# Designing a Minibinder for a Bacteroidota Cytidine Deaminase

Target, a cytidine deaminase from Bacteroidota (possibly a single domain): MITKDFHIQYVEYSWEEFAMLPEHQLYEVAHQAAVQAYAPYSGFHVGAAIQLDDGRVFWASNQENKAYPSGICAERAVIYYVQANYPGQTIQKLLLVANHESLQTDEPVYPCGACRQVLVEAEERQKSPIEIWMTGKNRVHQVQSCSDLLPLKFIL

Starting binder, 93 residues: GPDERLKEILRTRSRFIANIKDSVREAGREQGQATAELRDIVSRLSAAIRRFNRAARAGESAARQEELFDQAHAIQPELLAHAMRHQIEFRLN

Structure prediction before any mutation:
Amino acid sequence: MITKDFHIQYVEYSWEEFAMLPEHQLYEVAHQAAVQAYAPYSGFHVGAAIQLDDGRVFWASNQENKAYPSGICAERAVIYYVQANYPGQTIQKLLLVANHESLQTDEPVYPCGACRQVLVEAEERQKSPIEIWMTGKNRVHQVQSCSDLLPLKFIL
Amino acid sequence: GPDERLKEILRTRSRFIANIKDSVREAGREQGQATAELRDIVSRLSAAIRRFNRAARAGESAARQEELFDQAHAIQPELLAHAMRHQIEFRLN
């Protein structure tokens, strides 16, 4: 029997530190995108913003459906848009914002398991890491590669 | 130091605002249209940026320069919302 370990690192920024980073501009895009979310069932208005290797920025929001499998998360919507329309470009950064009318969003929002798989495959397709920025009102968490969000990833 | 980090942050934010402003202006020019909303946003933002640049050139205090930058930055959400609503591409550099 052999025990094995993963070593996974993430960075935590206070909001004051994050507000001084260039990535705060990507947060502003994702924050505005969240306004367009359709979230009558969960109440979570999620925005995602992507920056490509040429600096161009794209965004989307979650669009829920009463038949939940027909809904789409913000990160999947923007990733699929970019992959369909700019297949020769690589995604450098993805940033998430979540707002809720009555619940606190003080801690960072993280991708769900299905969206972690979408991110990992996007990273594999482009053969370069995607930085993931997960924002909350009090602090921000960042990983250098979306593969760090899904250890023991699905491999064919 | 902190003073050098603040100057770098202000420069980066000014570049972002300028990039969005240029992208929105070019899109309006190419479509042969300019809206009263776009003109108002660009006018107010340009005036706020000029105030900041004058204070920076005059060597006014860091606190004053930050205050004027914050006034310009407060207009940024309107320009950003306009660009996003009209699907205008822009870059972060």

The site combined a helical surface of the target, including Met20, Gln25, Glu28, Val29 and Gln32, with a strand running from Gly55 to Trp59. The binder met it with helices 1 and 3 and a C-terminal loop. All structures and binding outcomes here were predicted by computation, not measured. Each design was made from the best binder so far, the current lead, and compared with it.

## 1. M84H + E89D

M84H + E89D was predicted to be deleterious. The binder's Met84 had rested against target Val29, Gln32, Ala33 and Trp59, while its Glu89 had formed a salt bridge to target Arg56, hydrogen-bonded to Tyr86 and touched Phe58. The variant could not be placed reliably. Histidine may have been too polar, or aspartate too short, but the two effects were inseparable.

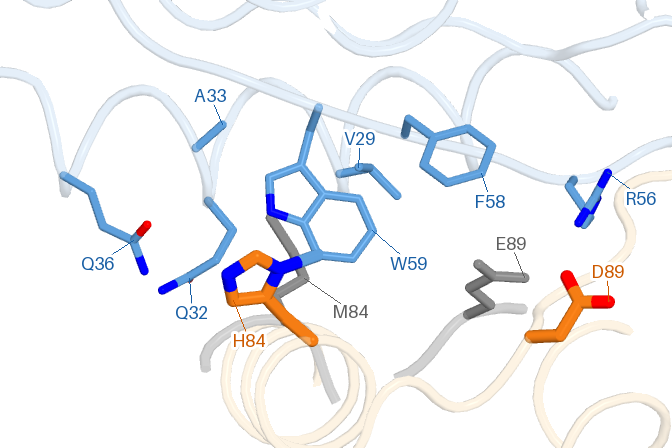
M84H + E89D near target Val29, Gln32, Arg56 and Trp59, with old side chains in gray, new ones in orange and target residues in blue. Throughout, dashed lines are the polar contacts of just the one model drawn; the text goes by what most predictions agree on, which may be fewer bonds.

## 2. R13E + L92N

R13E + L92N was predicted to bind worse. Binder Arg13 had hydrogen-bonded to the backbone of target Ala19. Binder Leu92 had nestled among target Gln25, Leu26, Gln51 and Val57, its backbone bonding to Gln51 and Gly55. No dependable complex emerged, and either the charge reversal or the loss of a nonpolar side chain could have been responsible.

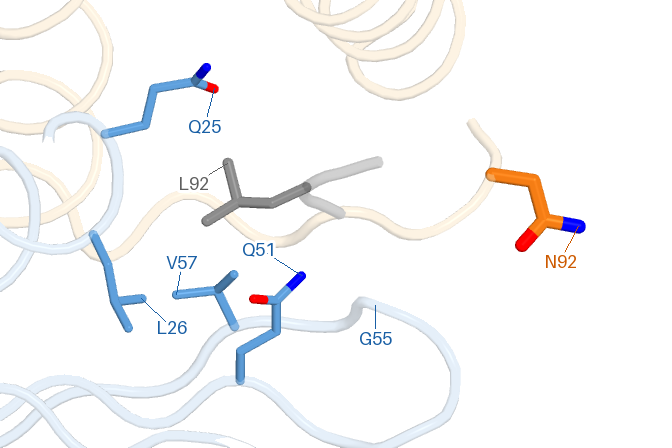
L92N, overlaid on the earlier pose, with target Gln25, Leu26, Gln51, Gly55 and Val57.

## 3. L92D

L92D alone was inferior by the score, and its position on the target was uncertain. Aspartate branches like leucine but carries a charge, which is costly to remove from water. That cost probably made it a poor neighbor for target Leu26 and Val57.

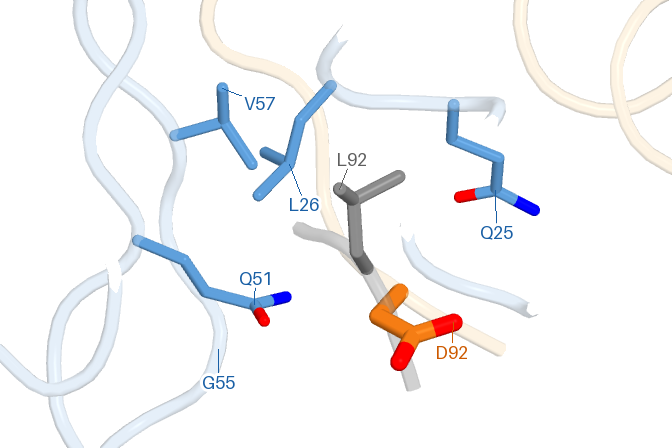
L92D beside target Gln25, Leu26, Gln51, Gly55 and Val57.

## 4. M84G

M84G was predicted to be deleterious, and modeling settled on no clear arrangement. Glycine removed the side chain that had covered target Val29, Ala33 and Trp59, and it may also have weakened the binder's helix 3. Like design 1, this suggested a need for nonpolar bulk at position 84.

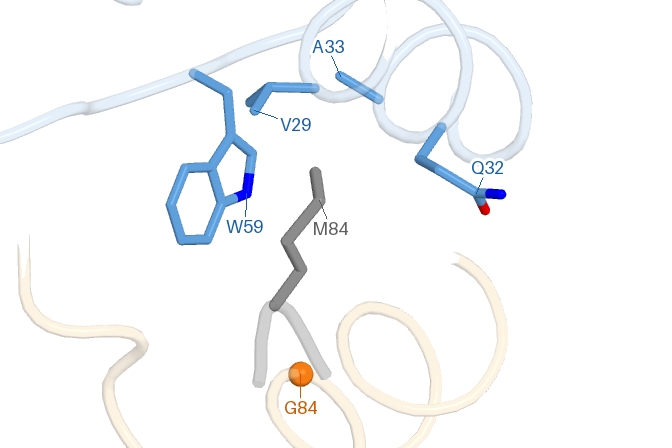
M84G, overlaid on the earlier pose, with target Val29, Gln32, Ala33 and Trp59.

## 5. H73F + R91S

H73F + R91S was predicted to bind better and became the current lead. Binder His73 had only grazed target His24 and Glu28, and Phe73 found no lasting partner. Binder Arg91 had hydrogen-bonded to the backbone of target Asp54 and lain against Gly55 and Arg56, bringing two positive charges together. Ser91 instead bonded to the target's Gly55 backbone. Relief of that repulsion was a plausible explanation, although neither mutation was tested alone.

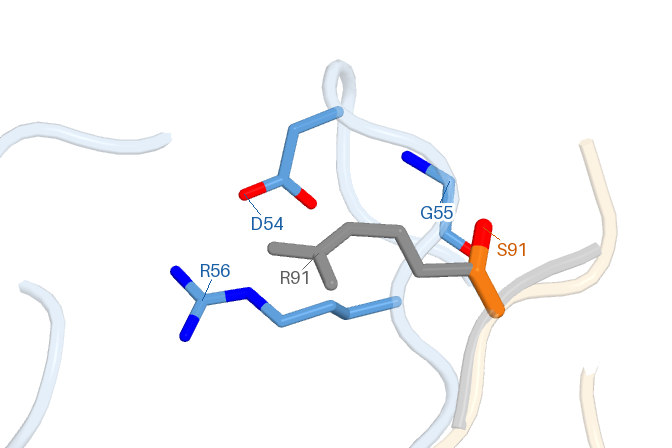
R91S beside target Asp54, Gly55 and Arg56.

## 6. F90D

F90D was predicted to be strongly deleterious. The binder's Phe90 had pressed against target Val29, Val57 and Trp59 while pairing with Val57 through the backbone. With aspartate, no credible binding mode was found. A small charged group was presumably unable to replace an aromatic ring on this hydrophobic patch.

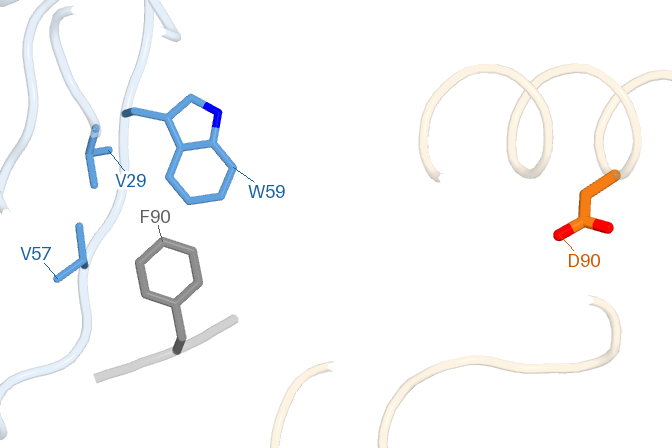
F90D, overlaid on the earlier pose, with target Val29, Val57 and Trp59.

## 7. Q76R

Q76R was inferior by the score. Binder Gln76 had hydrogen-bonded to target Glu28 in the starting design and to Gln25 in the current lead. Arginine might have complemented Glu28, but the model gave no trustworthy placement. Its longer side chain may have fitted poorly between the helices.

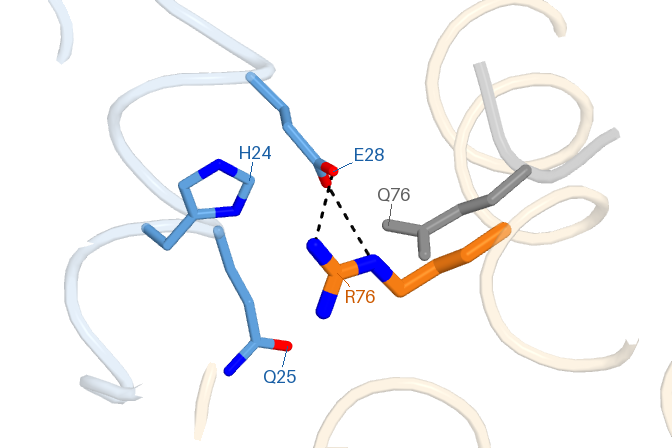
Q76R near target His24, Gln25 and Glu28.

## 8. N93V

N93V was predicted to bind worse. The binder's terminal Asn93 had hydrogen-bonded to target Gln51, whereas the valine variant was left without a well-defined pose. Valine's side chain cannot form hydrogen bonds, so the mutation may have loosened the end of the loop.

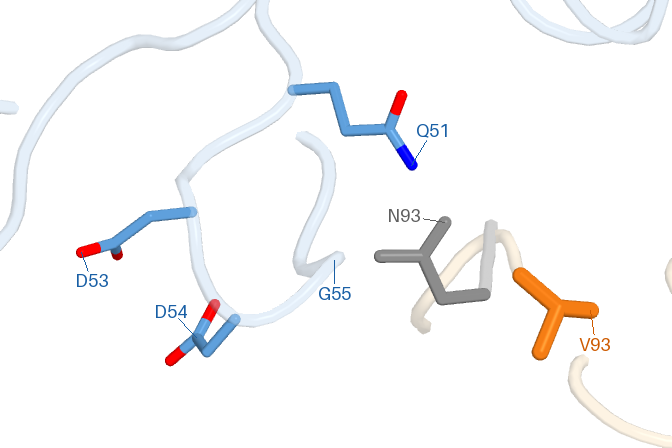
N93V near target Gln51, Asp53, Asp54 and Gly55.

## 9. L92Q

L92Q was far inferior by the score. In the current lead, binder Leu92 had contacted target Gln25, Gln51 and Val57 and shared a backbone hydrogen bond with Gly55. The glutamine variant could not be positioned with confidence. Since glutamine is uncharged, polarity even without charge appeared to be unwelcome here.

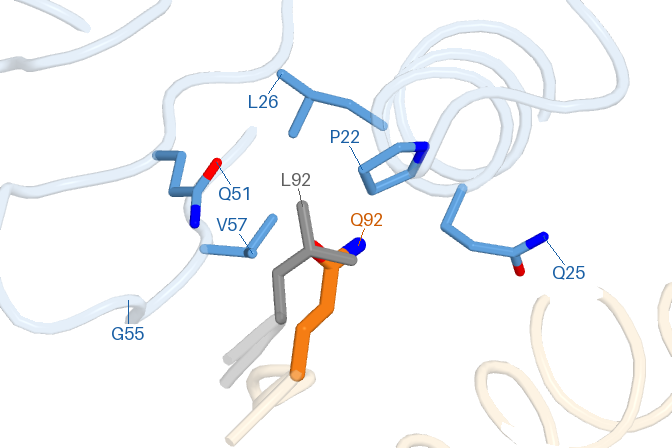
L92Q, overlaid on the earlier pose, with target Gln25, Leu26, Gln51, Gly55 and Val57.

## 10. V42I + L68K

V42I + L68K was predicted to be deleterious. Neither Val42 in the binder's helix 2 nor Leu68 in helix 3 had consistently touched the target, yet the modeled complex became unreliable. The contacts offered no explanation, though a disturbance of the binder's own fold was possible.

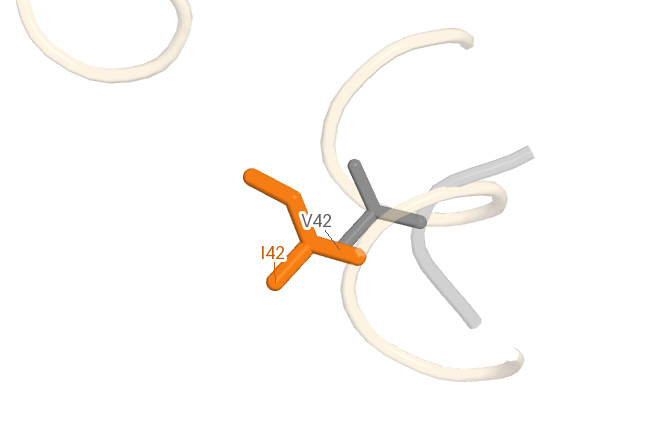
V42I, with no target residue close enough to be drawn.

## 11. F16N + P77K

F16N + P77K was predicted to bind much better and became the current lead, retaining H73F + R91S. Binder Phe16 had leaned on target Gln25, whereas Asn16 only brushed Leu21 and Gln25. Binder Lys77, like the proline before it, scarcely reached target Gln32.

The gains appeared elsewhere: binder Ile9 met target Glu16, Thr12 met Met20, and Phe73 met Glu28. Removing a bulky ring may have let helix 1 settle differently, and removing a proline may have made helix 3 more regular. Neither mutation could be credited separately.

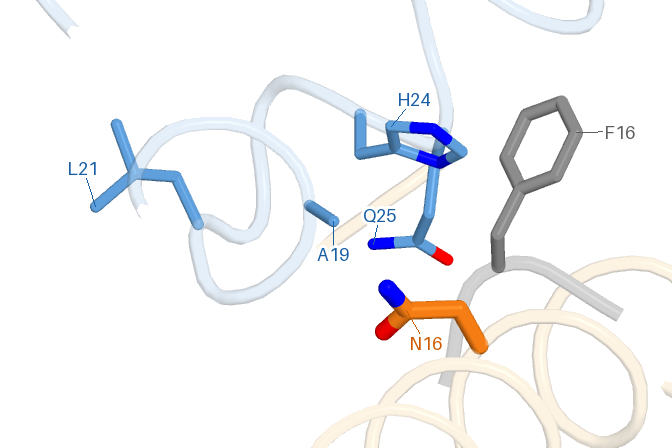
F16N, with the old binder overlaid on the new pose, near target Ala19, Leu21, His24 and Gln25.

## 12. F73H

F73H was predicted to be beneficial and was carried forward in the current lead. Binder Phe73 had simply rested against target Glu28. The restored histidine hydrogen-bonded to it, and binder Gln76 regained its own bond to the same residue. A hydrogen-bond donor probably suited the carboxylate better than a nonpolar ring did. This hinted that design 5 owed its advantage to R91S, although the surrounding binder had since changed.

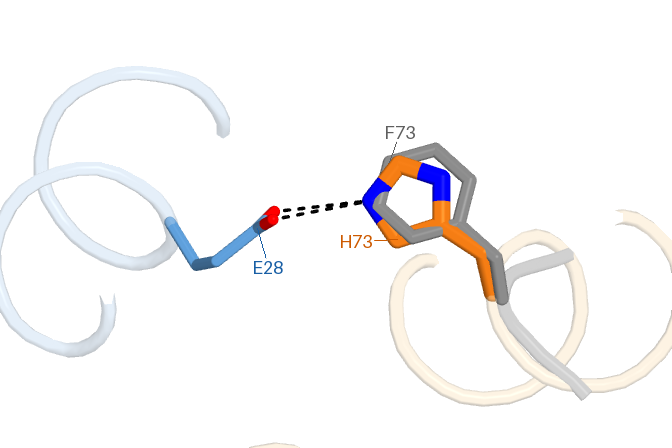
F73H beside target Glu28.

## 13. R13F + L92W

R13F + L92W was predicted to bind much worse. In the current lead, binder Arg13 lay against target Ala19 and His24 and formed a salt bridge to Glu28. Phe13 kept the packing but could not supply the charge. Binder Trp92 preserved leucine's contacts and also reached target Val29, while binder Phe90 and Ser91 gained contacts with target Val57 and Arg56, respectively. The extra packing did not compensate, and either the lost salt bridge or tryptophan's bulk may have been at fault.

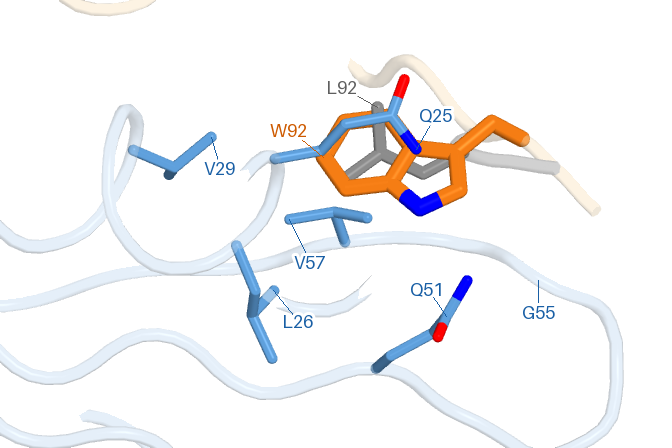
L92W among target Gln25, Leu26, Val29, Gln51, Gly55 and Val57.

## 14. I9F + L92M

I9F + L92M was predicted to be strongly deleterious. Binder Met92 kept the same partners as leucine, and Phe9 added target Ala19 to isoleucine's contacts with Glu16 and Met20. However, binder Glu8 left target Met20, and binder Arg13 lost both His24 and its salt bridge to Glu28. New bonds from binder Gln76 to target Gln25 and from binder Glu89 to target Arg56 did not offset this. The larger ring may have displaced helix 1, but a cost from methionine could not be excluded.

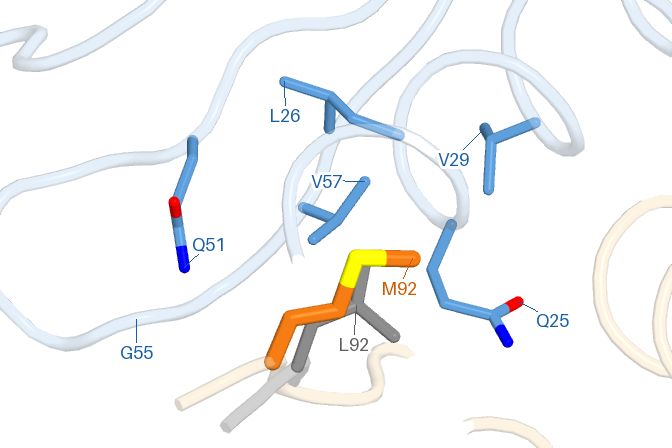
L92M among target Gln25, Leu26, Val29, Gln51, Gly55 and Val57.

## 15. L80V + A83V

By the score, L80V + A83V was far inferior. Binder Leu80 had spanned target Glu28, Val29 and Gln32, but the shorter valine reached only Gln32. Binder Val83 pressed on target Trp59, which alanine had hardly reached. Meanwhile, binder Phe90 exchanged its packing against target Val29 and Trp59 for Val57, and binder Gln76 lost its bond to Glu28. Binder His73 and Glu89 gained contacts with target Glu28 and Arg56, respectively. Together, the valines seemed to disrupt the hydrophobic center of the interface, and their low helix propensity may have contributed.

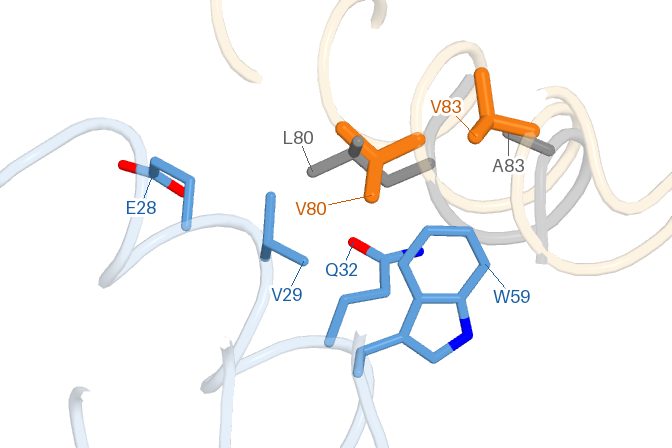
L80V + A83V near target Glu28, Val29, Gln32 and Trp59.

## 16. A81Q

A81Q was predicted to bind far worse. Binder Ala81 had only skimmed target Gln32, whereas glutamine lay against it and formed a hydrogen bond. Helix 1 also changed partners: binder Arg5 reached target Met20 and Arg13 bonded to Ala19 and His24, but Glu8 and Thr12 left Met20, and Ile9 left Glu16. The longer side chain may have tilted the binder, gaining a local bond at the expense of distant packing.

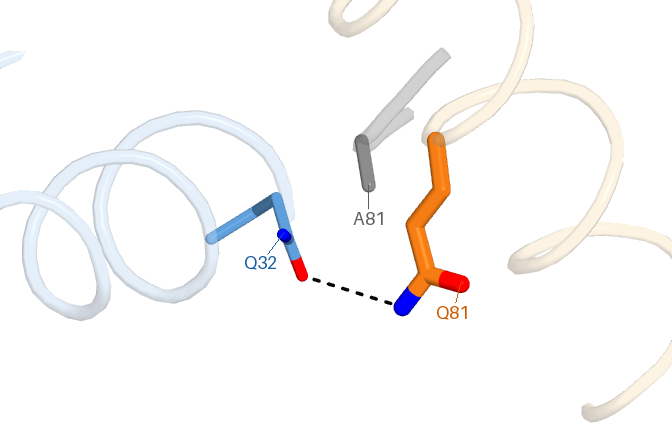
A81Q beside target Gln32.

## The Final Design

Design 12 was the best overall, with a confidently modeled interface and much better predicted binding than the start. It carried F16N + P77K + R91S, with position 73 returned to histidine.

Final sequence: GPDERLKEILRTRSRNIANIKDSVREAGREQGQATAELRDIVSRLSAAIRRFNRAARAGESAARQEELFDQAHAIQKELLAHAMRHQIEFSLN

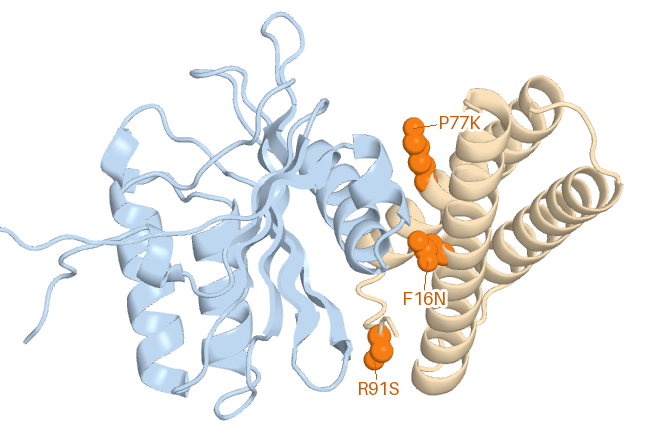
The final complex, with the target in pale blue, the binder in pale orange and side chains that differ from the start as orange spheres.

## What the Target Asked of a Binder

The predictions favored a hydrophobic center, with binder Leu80, Met84 and Phe90 covering target Val29 and the latter two also meeting Trp59. Leucine remained the preferred residue at binder position 92, against target Leu26 and Val57, and the loop's backbone paired with target Gly55 and Val57. On helix 1, binder Glu8, Ile9 and Thr12 gathered around target Met20.

Around this center, the models favored polar partners: binder Arg13, His73 and Gln76 for target Glu28, and asparagine over valine at the binder's C-terminus. Serine at binder position 91 avoided a positive charge beside target Arg56, and Asn16 with Lys77 was preferred as a pair to the original phenylalanine and proline.

The predictions argued against polar or shortened side chains in the hydrophobic center, and against longer ones at binder positions 76 and 81. An added contact was a poor guide to predicted binding when it came at the cost of the packing around target Met20 or Val29, or of the bonds to Glu28.